Student: What surface does this binder cover on its target, DNA polymerase III subunit chi?

The target sequence is: MTQIFFYHGAVDKIAAICDLLAKAAAQNKPVLVYAPEPVLAAEIDRFLWVHPPTGFVPHCLSGSPLASQTPIVIAHSLEQPPQDERLMNLGREVPSNFSRFSSLIEVVGEDEEDRRAGRERARFYKDRGYEVKFISLGGAA

The starting design, an 87-residue minibinder, is: MSKTFKEFLGNFPMILAYIQRMYKHAPKSERPGLKAMYEEHLTDKVKAMGRLAKRKEGLSDAETKAQTDAVTALVLRKLRKALAAID

A model of the two together, with the target as the first chain:
């Protein structure tokens, strides 16, 4: 049954997403990044190129012939996923067919609309019997 | 040369090998777009590196510009040569 990791309280949402992706890549843990909004997908792509400045996080778009061999894959669609291990949802709605993945990663920033949409998704997962682990990214209180 | 740029140049062969692999396996029709994309990404990366070096190592504006320009020219020359060898 899909394990759901719900990261909340991100002060800088893009940086938090990219830190999680960098950690996963360093551990050889593949992540499919569902980024249905093109602007956000481009921001993640650019951030992964320039941070860390002296290195880089290996990544590609889902259409690449190397997608199955790349630890971080960015997709605007969940059609034909390159792996079924880890899905990161950057959309506002519950990702279709998320239950095919072993893990689902949710990231919610400080923006009120983002928090509201995130609460709705968390409720959806809980109502369907999924175990949801909440992890605070916010600094100390 | 700043420590930040030296560290990047030490890592650059691995970054270039990754780019070459992606480029080689891409459809040939996509190659011109990929060249432009990788040039833009590396240019932006070296600029970000210059800002970091200035902040952490205290480079002057002149030193930052000179080293950023020099490293950008170097990595773009190596990129263009490596991709031309695949074409």
């Amino acid at each position: 049954m899909t394990q759901i990791f719900f990261y909340h309280g991100a002060v800088d949402k893009i940086a938090a997403i990219c830190d999680l992706l960098a950690k996963a890549a360093a551990q050889n843990k593949p992540v499919l990044v569902y980024a249905p909004e093109p602007v956000l997908a481009a921001e993640i792509d650019r951030f992964l190129w320039v941070h860390p400045p002296t290195g880089f996080v290996p990544h590609c778009l889902s259409g690449s012939p190397l997608a199955s061999q790349t630890p971080i894959v960015i997709a605007h669609s969940l059609e034909q996923p390159p792996q079924d291990e880890r899905l990161m949802n950057l959309g506002r709605e519950v990702p279709s067919n998320f239950s095919r993945f072993s893990s689902l990663i949710e990231v919610v920033g400080e923006d009120e609309e983002d928090r509201r949409a995130g609460r709705e998704r968390a409720r959806f997962y809980k109502d369907r019997g999924y175990e949801v682990k909440f992890i605070s990214l916010g600094g100390a209180a | 040369m700043s420590k930040t740029f030296k560290e990047f140049l030490g890592n650059f062969p691995m970054i270039l090998a990754y780019i070459q692999r992606m480029y080689k396996h891409a459809p040939k029709s996509e190659r011109p777009g990929l060249k432009a994309m990788y040039e833009e990404h590396l240019t932006d990366k070296v600029k970000a590196m210059g800002r970091l070096a200035k902040r952490k190592e205290g480079l002057s504006d002149a030193e930052t510009k000179a080293q950023t320009d020099a490293v950008t020219a170097l990595v773009l020359r190596k990129l263009r040569k490596a991709l031309a060898a695949i074409d």

Tutor: It covers a helix bearing the target's Trp49, the loop from Pro52 to Pro58, a short strand with His59 and Cys60, and a further loop around Leu66. Binder helix 1 runs from the target's Thr54 to its Leu66, while helix 2 lies over its Trp49 and Pro53. All structures and outcomes here come from computation, not from measurement. Each trial makes a swap in the best binder so far, which we call the parent.

Student: True or false: relative to the parent, His25Trp would favor binding.

Tutor: False; it is predicted to disfavor binding. His25, on binder helix 1, rests against the target's Leu66. With tryptophan, the binder cannot be placed reliably, so the new contacts are unknown. The larger ring may be hard to accommodate.

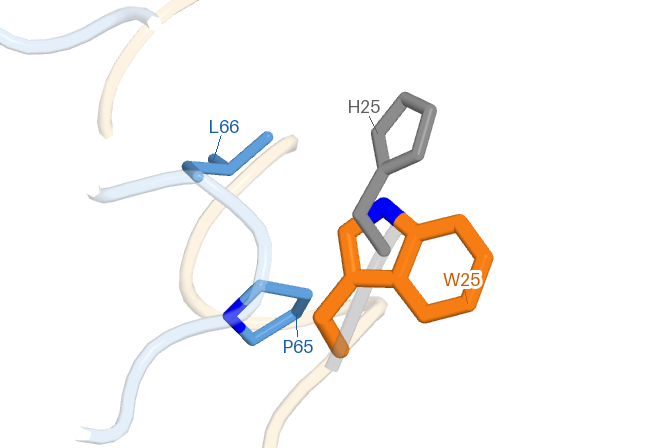
His25Trp is shown near the target's Pro65 and Leu66, with the old side chain gray, the new one orange and target residues blue. Throughout, dashed lines are the polar contacts of just the one model drawn; a bond that most other predictions lack is treated as absent in the text.

Student: Suppose Tyr18Met were present. Would this become a poorer binder?

Tutor: Yes, a poorer one in the prediction. Tyr18 on helix 1 lies against the target's Phe56 and Pro58 and hydrogen-bonds to the backbone of its His59. The methionine variant has no dependable docked arrangement. A flexible chain, though hydrophobic, may be a poor substitute for a flat ring.

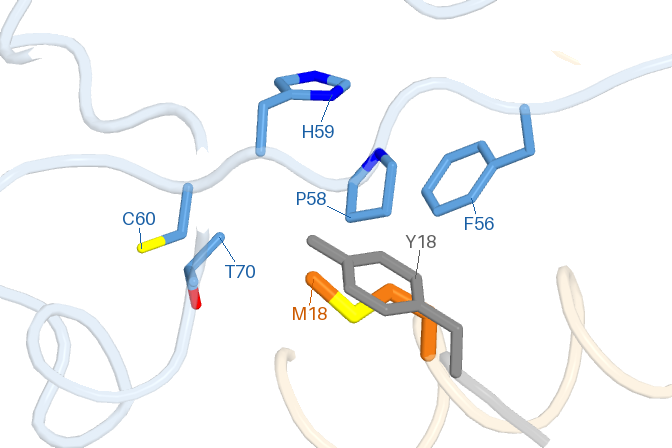
Tyr18Met is shown with the target's Phe56, Pro58 and His59.

Student: Does Arg21Lys leave binding better or worse than the parent's?

Tutor: Neither; predicted binding looks about equal. Arg21 on helix 1 touches the target's Leu66 and hydrogen-bonds to its Gln69. Lysine keeps only the Leu66 contact, and binder Phe8 also leaves the target's Thr54. The bond to Gln69 appears dispensable.

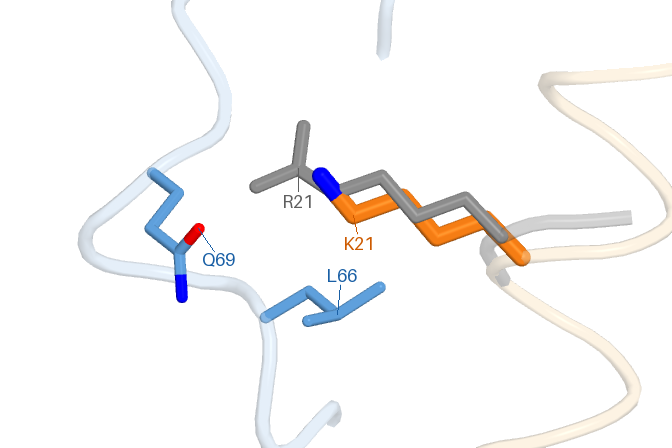
Arg21Lys appears beside the target's Leu66 and Gln69.

Student: How does Phe8Asn alter the interaction?

Tutor: It leaves the modelled interaction essentially unaltered. Phe8 on helix 1 leans on the target's Thr54, and asparagine does too, adding a hydrogen bond to that residue's backbone. Binder Glu7 loses its hold on Thr54, while binder Ala48 meets the target's Pro53. These gains and losses may cancel.

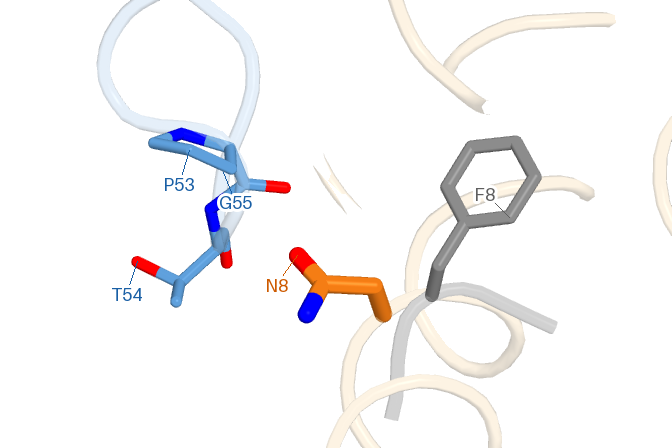
Phe8Asn is drawn with the target's Pro53, Thr54 and Gly55.

Student: Is Glu7Asp favorable or unfavorable for binding?

Tutor: Neither; it is predicted to be neutral. Glu7 on helix 1 touches and hydrogen-bonds to the target's Thr54, whereas the shorter aspartate makes no lasting contact. Binder Phe8 and Asn11 also let go of Thr54, and Ala48 gains the target's Pro53. This suggests that the Thr54 contacts contribute little. The starting design is still the parent.

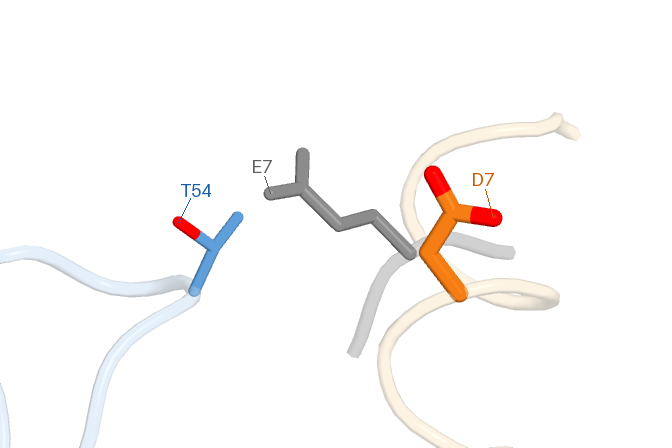
Glu7Asp is shown near the target's Thr54.

Student: What is the expected outcome of His41Arg?

Tutor: Binding is likely much improved, and this variant becomes the parent. His41 on helix 2 touches only the target's Trp49. Arginine keeps that contact, forms a salt bridge with the target's Asp45 and lies along its Arg46. That brings two positive charges close, but binder Glu40 gains a salt bridge to Arg46, which may offset the repulsion. A long, positive side chain seems well suited to reaching Asp45.

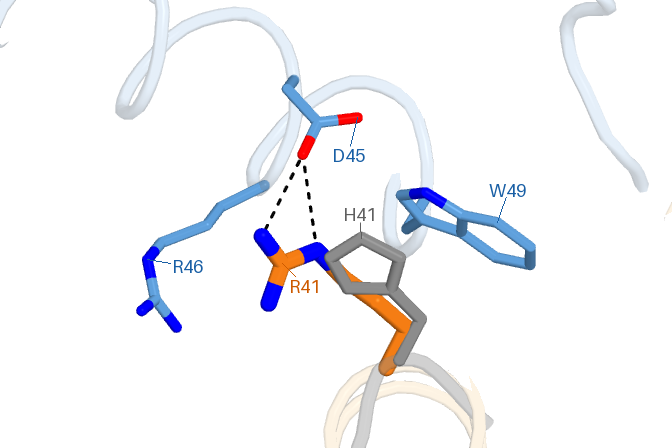
His41Arg is shown with the target's Asp45, Arg46 and Trp49.

Student: True or false: Ile15Trp would favor binding relative to this new parent.

Tutor: False; it is predicted to disfavor binding strongly. Ile15 on helix 1 sits against the target's Phe56. Tryptophan touches both Gly55 and Phe56, but binder Glu7 and Tyr18 lose their hydrogen bonds to the target, and Met22 leaves the target's Cys60. The extra bulk probably disturbs how the helix sits.

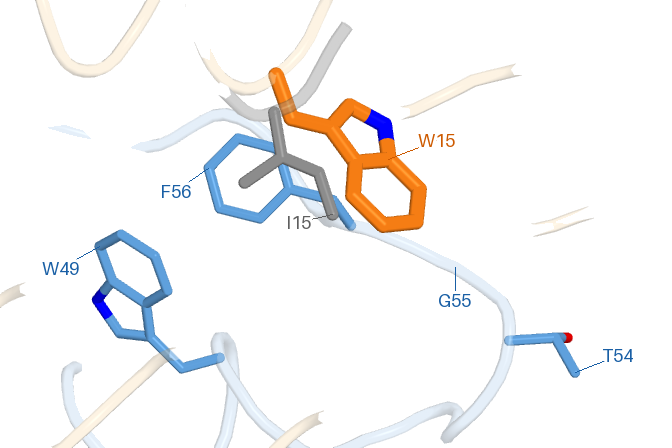
Ile15Trp appears with the target's Trp49, Gly55 and Phe56.

Student: With Glu40Asp, would this be a poorer binder?

Tutor: No, it is expected to be about as good as before, so the parent stays. Either acid at this helix 2 position forms a salt bridge with the target's Arg46, whose flexible side chain can presumably adjust to the shorter partner.

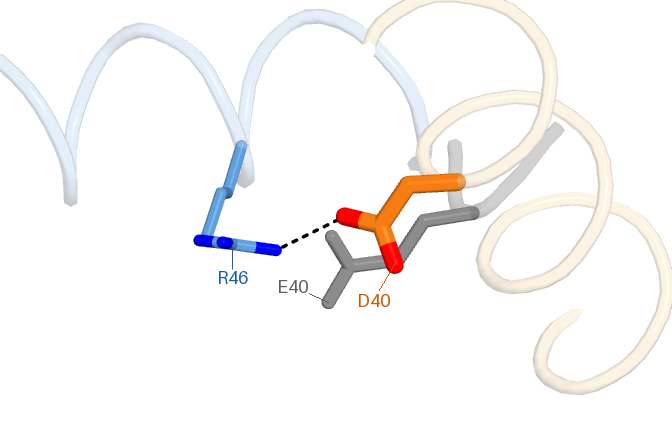
Glu40Asp is drawn beside the target's Arg46.

Student: Tell me whether Tyr18Gln leaves binding better or worse.

Tutor: Far worse, by prediction. In this parent, Tyr18 contacts the target's Trp49 and Phe56 and bonds to the backbone of its His59. The glutamine variant yields no trustworthy placement. Glutamine can form hydrogen bonds, but like methionine it lacks an aromatic ring, which may be what this hydrophobic patch needs.

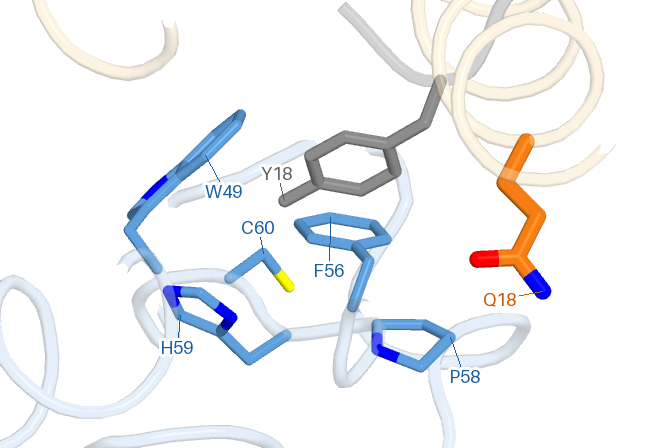
Tyr18Gln is shown with the target's Trp49, Phe56, Pro58 and His59.

Student: How does Ile15Tyr change the interaction?

Tutor: The computed interaction is greatly diminished. Where isoleucine simply touches the target's Phe56, tyrosine contacts Gly55 and Phe56 and hydrogen-bonds to both backbones. However, binder Tyr18 trades its bond to the target's His59 for one to Thr70, Glu7 loses its bond to the target's Thr54, and Lys45 stops packing against the target's Trp49. As with tryptophan, a large ring seems to gain local contacts at its neighbors' expense.

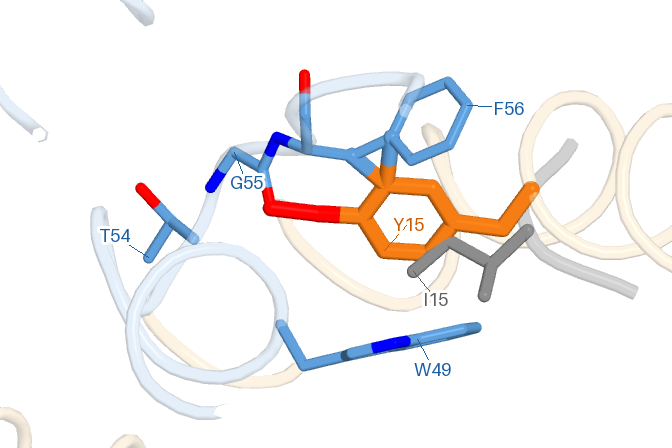
Ile15Tyr is drawn with the target's Trp49, Gly55 and Phe56.

Student: State whether Thr72Ile is favorable or unfavorable.

Tutor: Neither; it looks neutral in the prediction. Position 72 is on binder helix 3, where neither side chain keeps contact with the target. Binder Glu7 and Asn11 lose their contacts with the target's Thr54, again at no apparent cost.

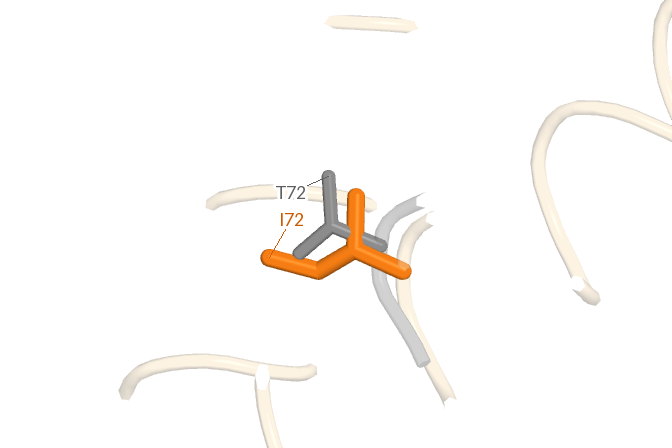
Thr72Ile is shown with no target residue close enough to draw.

Student: Report the expected binding outcome of Lys45Trp.

Tutor: Likely severely impaired relative to the parent. From helix 2, Lys45 hydrogen-bonds to the target's backbone at Trp49, Pro52, Pro53 and Gly55, and lies against its Trp49 and Val50. With tryptophan, the binder's position is uncertain. Lysine's small, charged tip suits a cluster of backbone oxygens, which a bulky ring with one hydrogen-bond donor probably cannot satisfy.

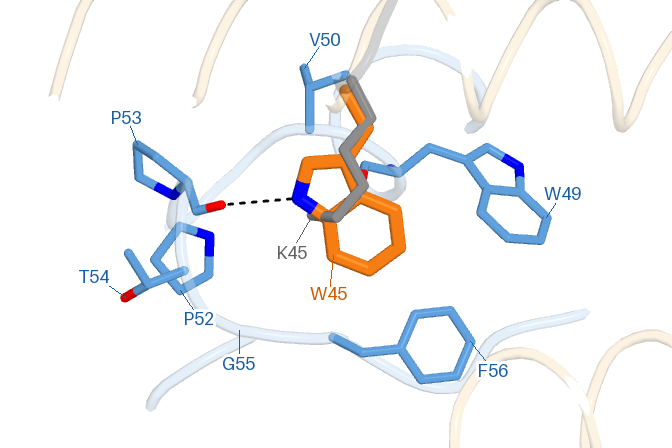
Lys45Trp appears with the target's Trp49, Val50, Pro52, Pro53 and Gly55.

Student: True or false: Arg41Glu would favor binding.

Tutor: False; it is expected to disfavor binding heavily. The swap removes the arginine that pairs with the target's Asp45 and rests on its Arg46 and Trp49, and no reliable complex emerges. A negative charge near Asp45 plausibly turns attraction into repulsion.

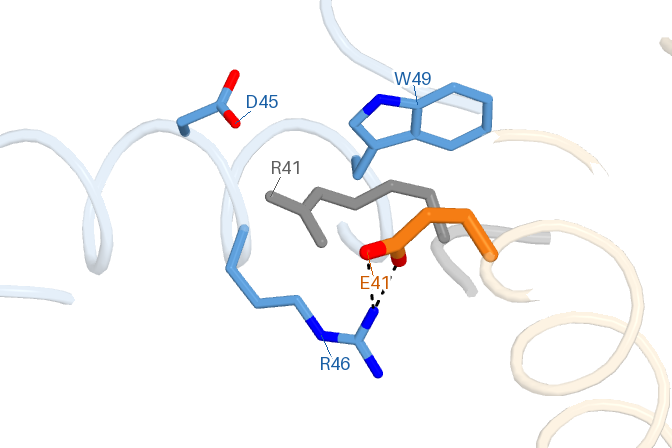
Arg41Glu is shown with the target's Asp45, Arg46 and Trp49.

Student: Suppose it were Arg41Gln instead. Would the binder be poorer?

Tutor: Yes, it is predicted to be much poorer, and again there is no settled arrangement to inspect. Glutamine is neutral, so repulsion cannot be the whole explanation at this position. Histidine, glutamate and glutamine all fall well short of arginine, which points to its reach and its salt bridge with the target's Asp45.

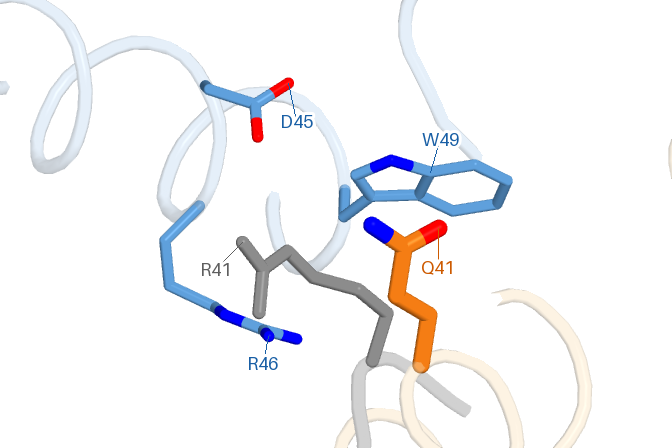
Arg41Gln is drawn beside the target's Asp45, Arg46 and Trp49.

Student: On the parent carrying Arg41, does Arg21Lys leave the binder with a firmer or a looser hold on the target?

Tutor: Neither; modelled binding is again about equal. Both side chains lean on the target's Leu66. Binder Glu40 loses its salt bridge to the target's Arg46, and Lys45 its packing against the target's Trp49, so neither contact looks essential. Arg21 stays.

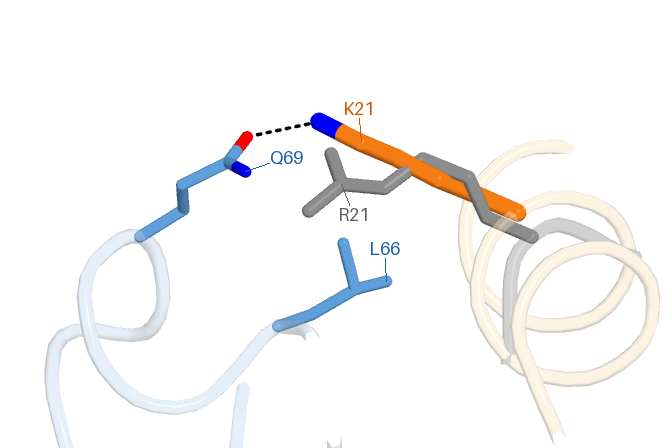
Arg21Lys is shown with the target's Leu66 and Gln69.

Student: State how Tyr18Phe alters the interaction.

Tutor: The predicted interaction is enhanced, and this becomes the parent. Removing the hydroxyl gives up the bond to the target's His59 backbone, and the ring now lies on the target's Phe56 and Pro58 instead of Trp49 and Phe56. Binder Glu7 also loses the target's Thr54, and binder Lys45 leaves the target's Val50. Alongside methionine and glutamine, this suggests that the ring is what matters. Perhaps the hydroxyl costs more to bury than its bond repays, though the contacts alone do not explain the gain.

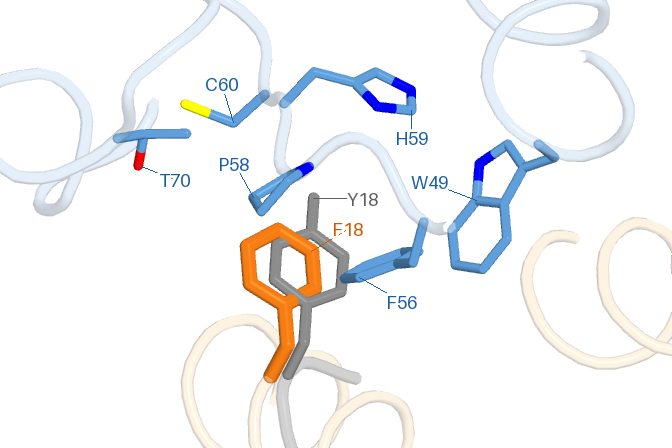
Tyr18Phe appears with the target's Trp49, Phe56, Pro58 and His59.

Student: Is Met22Ser favorable or unfavorable?

Tutor: Strongly unfavorable, as computed. Met22 on helix 1 nestles among the target's Cys60, Leu66 and Thr70, whereas serine only grazes Leu66. Binder Glu7 regains the target's Thr54, and Ala48 loses its contact with the target's Val50. A small polar residue probably leaves this largely hydrophobic niche unfilled.

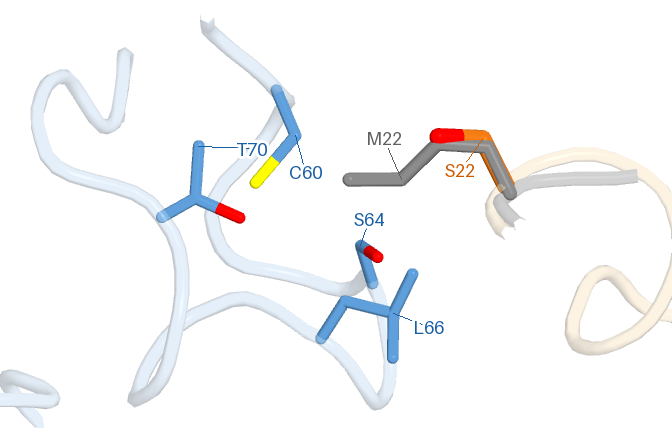
Met22Ser is drawn with the target's Cys60, Leu66 and Thr70.

Student: What outcome is expected for Met49Thr?

Tutor: Binding is likely improved, and the swap is carried into the parent. Met49 on helix 2 rests on the target's Pro53 and Thr54. Threonine instead hydrogen-bonds to the Pro53 backbone, while binder Glu7 and Phe8 recover contacts with Thr54. A shorter side chain with a hydroxyl may fit this loop more comfortably.

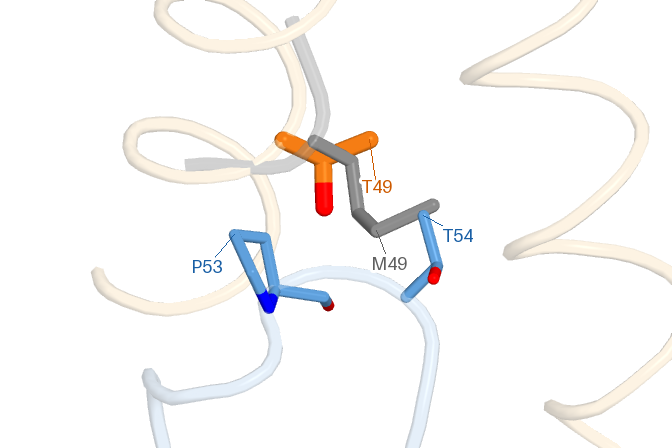
Met49Thr is shown beside the target's Pro53 and Thr54.

Student: True or false: Arg21Tyr would favor binding.

Tutor: False; it is predicted to disfavor binding. Tyrosine keeps the contact with the target's Leu66 but loses the hydrogen bond to its Gln69. Lysine lacks that bond without penalty, so its loss is an unlikely explanation. The position may prefer a flexible, positive side chain.

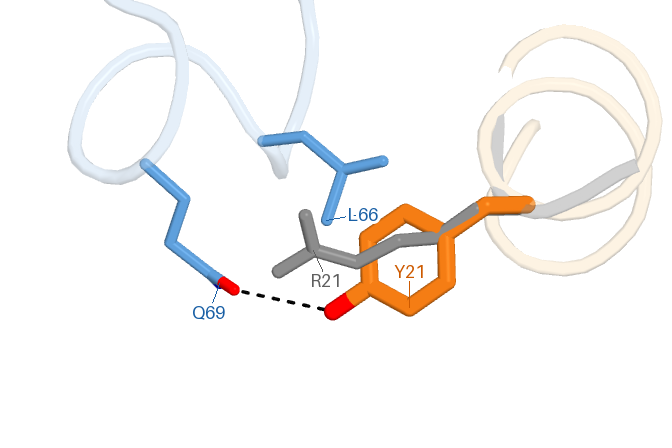
Arg21Tyr appears with the target's Leu66 and Gln69.

Student: Which design comes out best overall?

Tutor: The one carrying Tyr18Phe + His41Arg + Met49Thr. It is predicted to bind far better than the start, with a confidently modelled interface.

Its sequence is: MSKTFKEFLGNFPMILAFIQRMYKHAPKSERPGLKAMYEERLTDKVKATGRLAKRKEGLSDAETKAQTDAVTALVLRKLRKALAAID

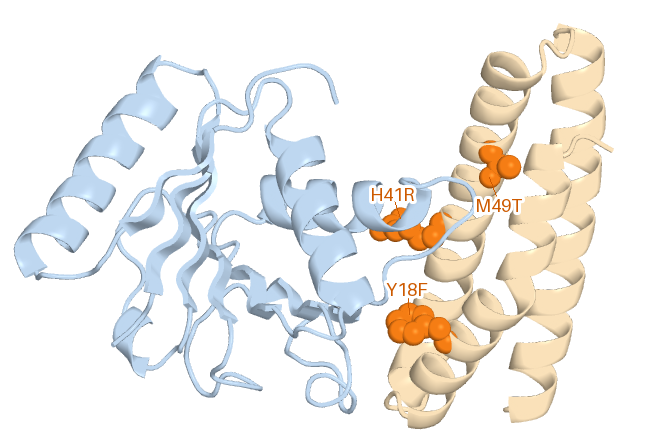
The whole final complex is shown with the target pale blue, the binder pale orange and the side chains of Tyr18Phe + His41Arg + Met49Thr as orange spheres.

Student: So what does this target want from a binder?

Tutor: On binder helix 1, the predictions favor hydrophobic side chains of the right size: a compact Ile15 against the target's Phe56, an aromatic Phe18 over its Phe56 and Pro58, and Met22 among its Cys60, Leu66 and Thr70. On helix 2, they favor well-placed polar groups: Arg41 pairing with the target's Asp45 while covering its Trp49, Lys45 bonding to the loop backbone, and Thr49 bonding to the backbone of the target's Pro53. Binder positions 7, 8, 40 and 72 tolerate the swaps tried, and position 21 accepts arginine or lysine.

The predictions argue against large rings at binder positions 15, 21, 25 and 45, losing the ring at 18, a small polar residue at 22, and a neutral or acidic residue at 41. Extra contacts or hydrogen bonds appear to help only when the side chain making them also fits.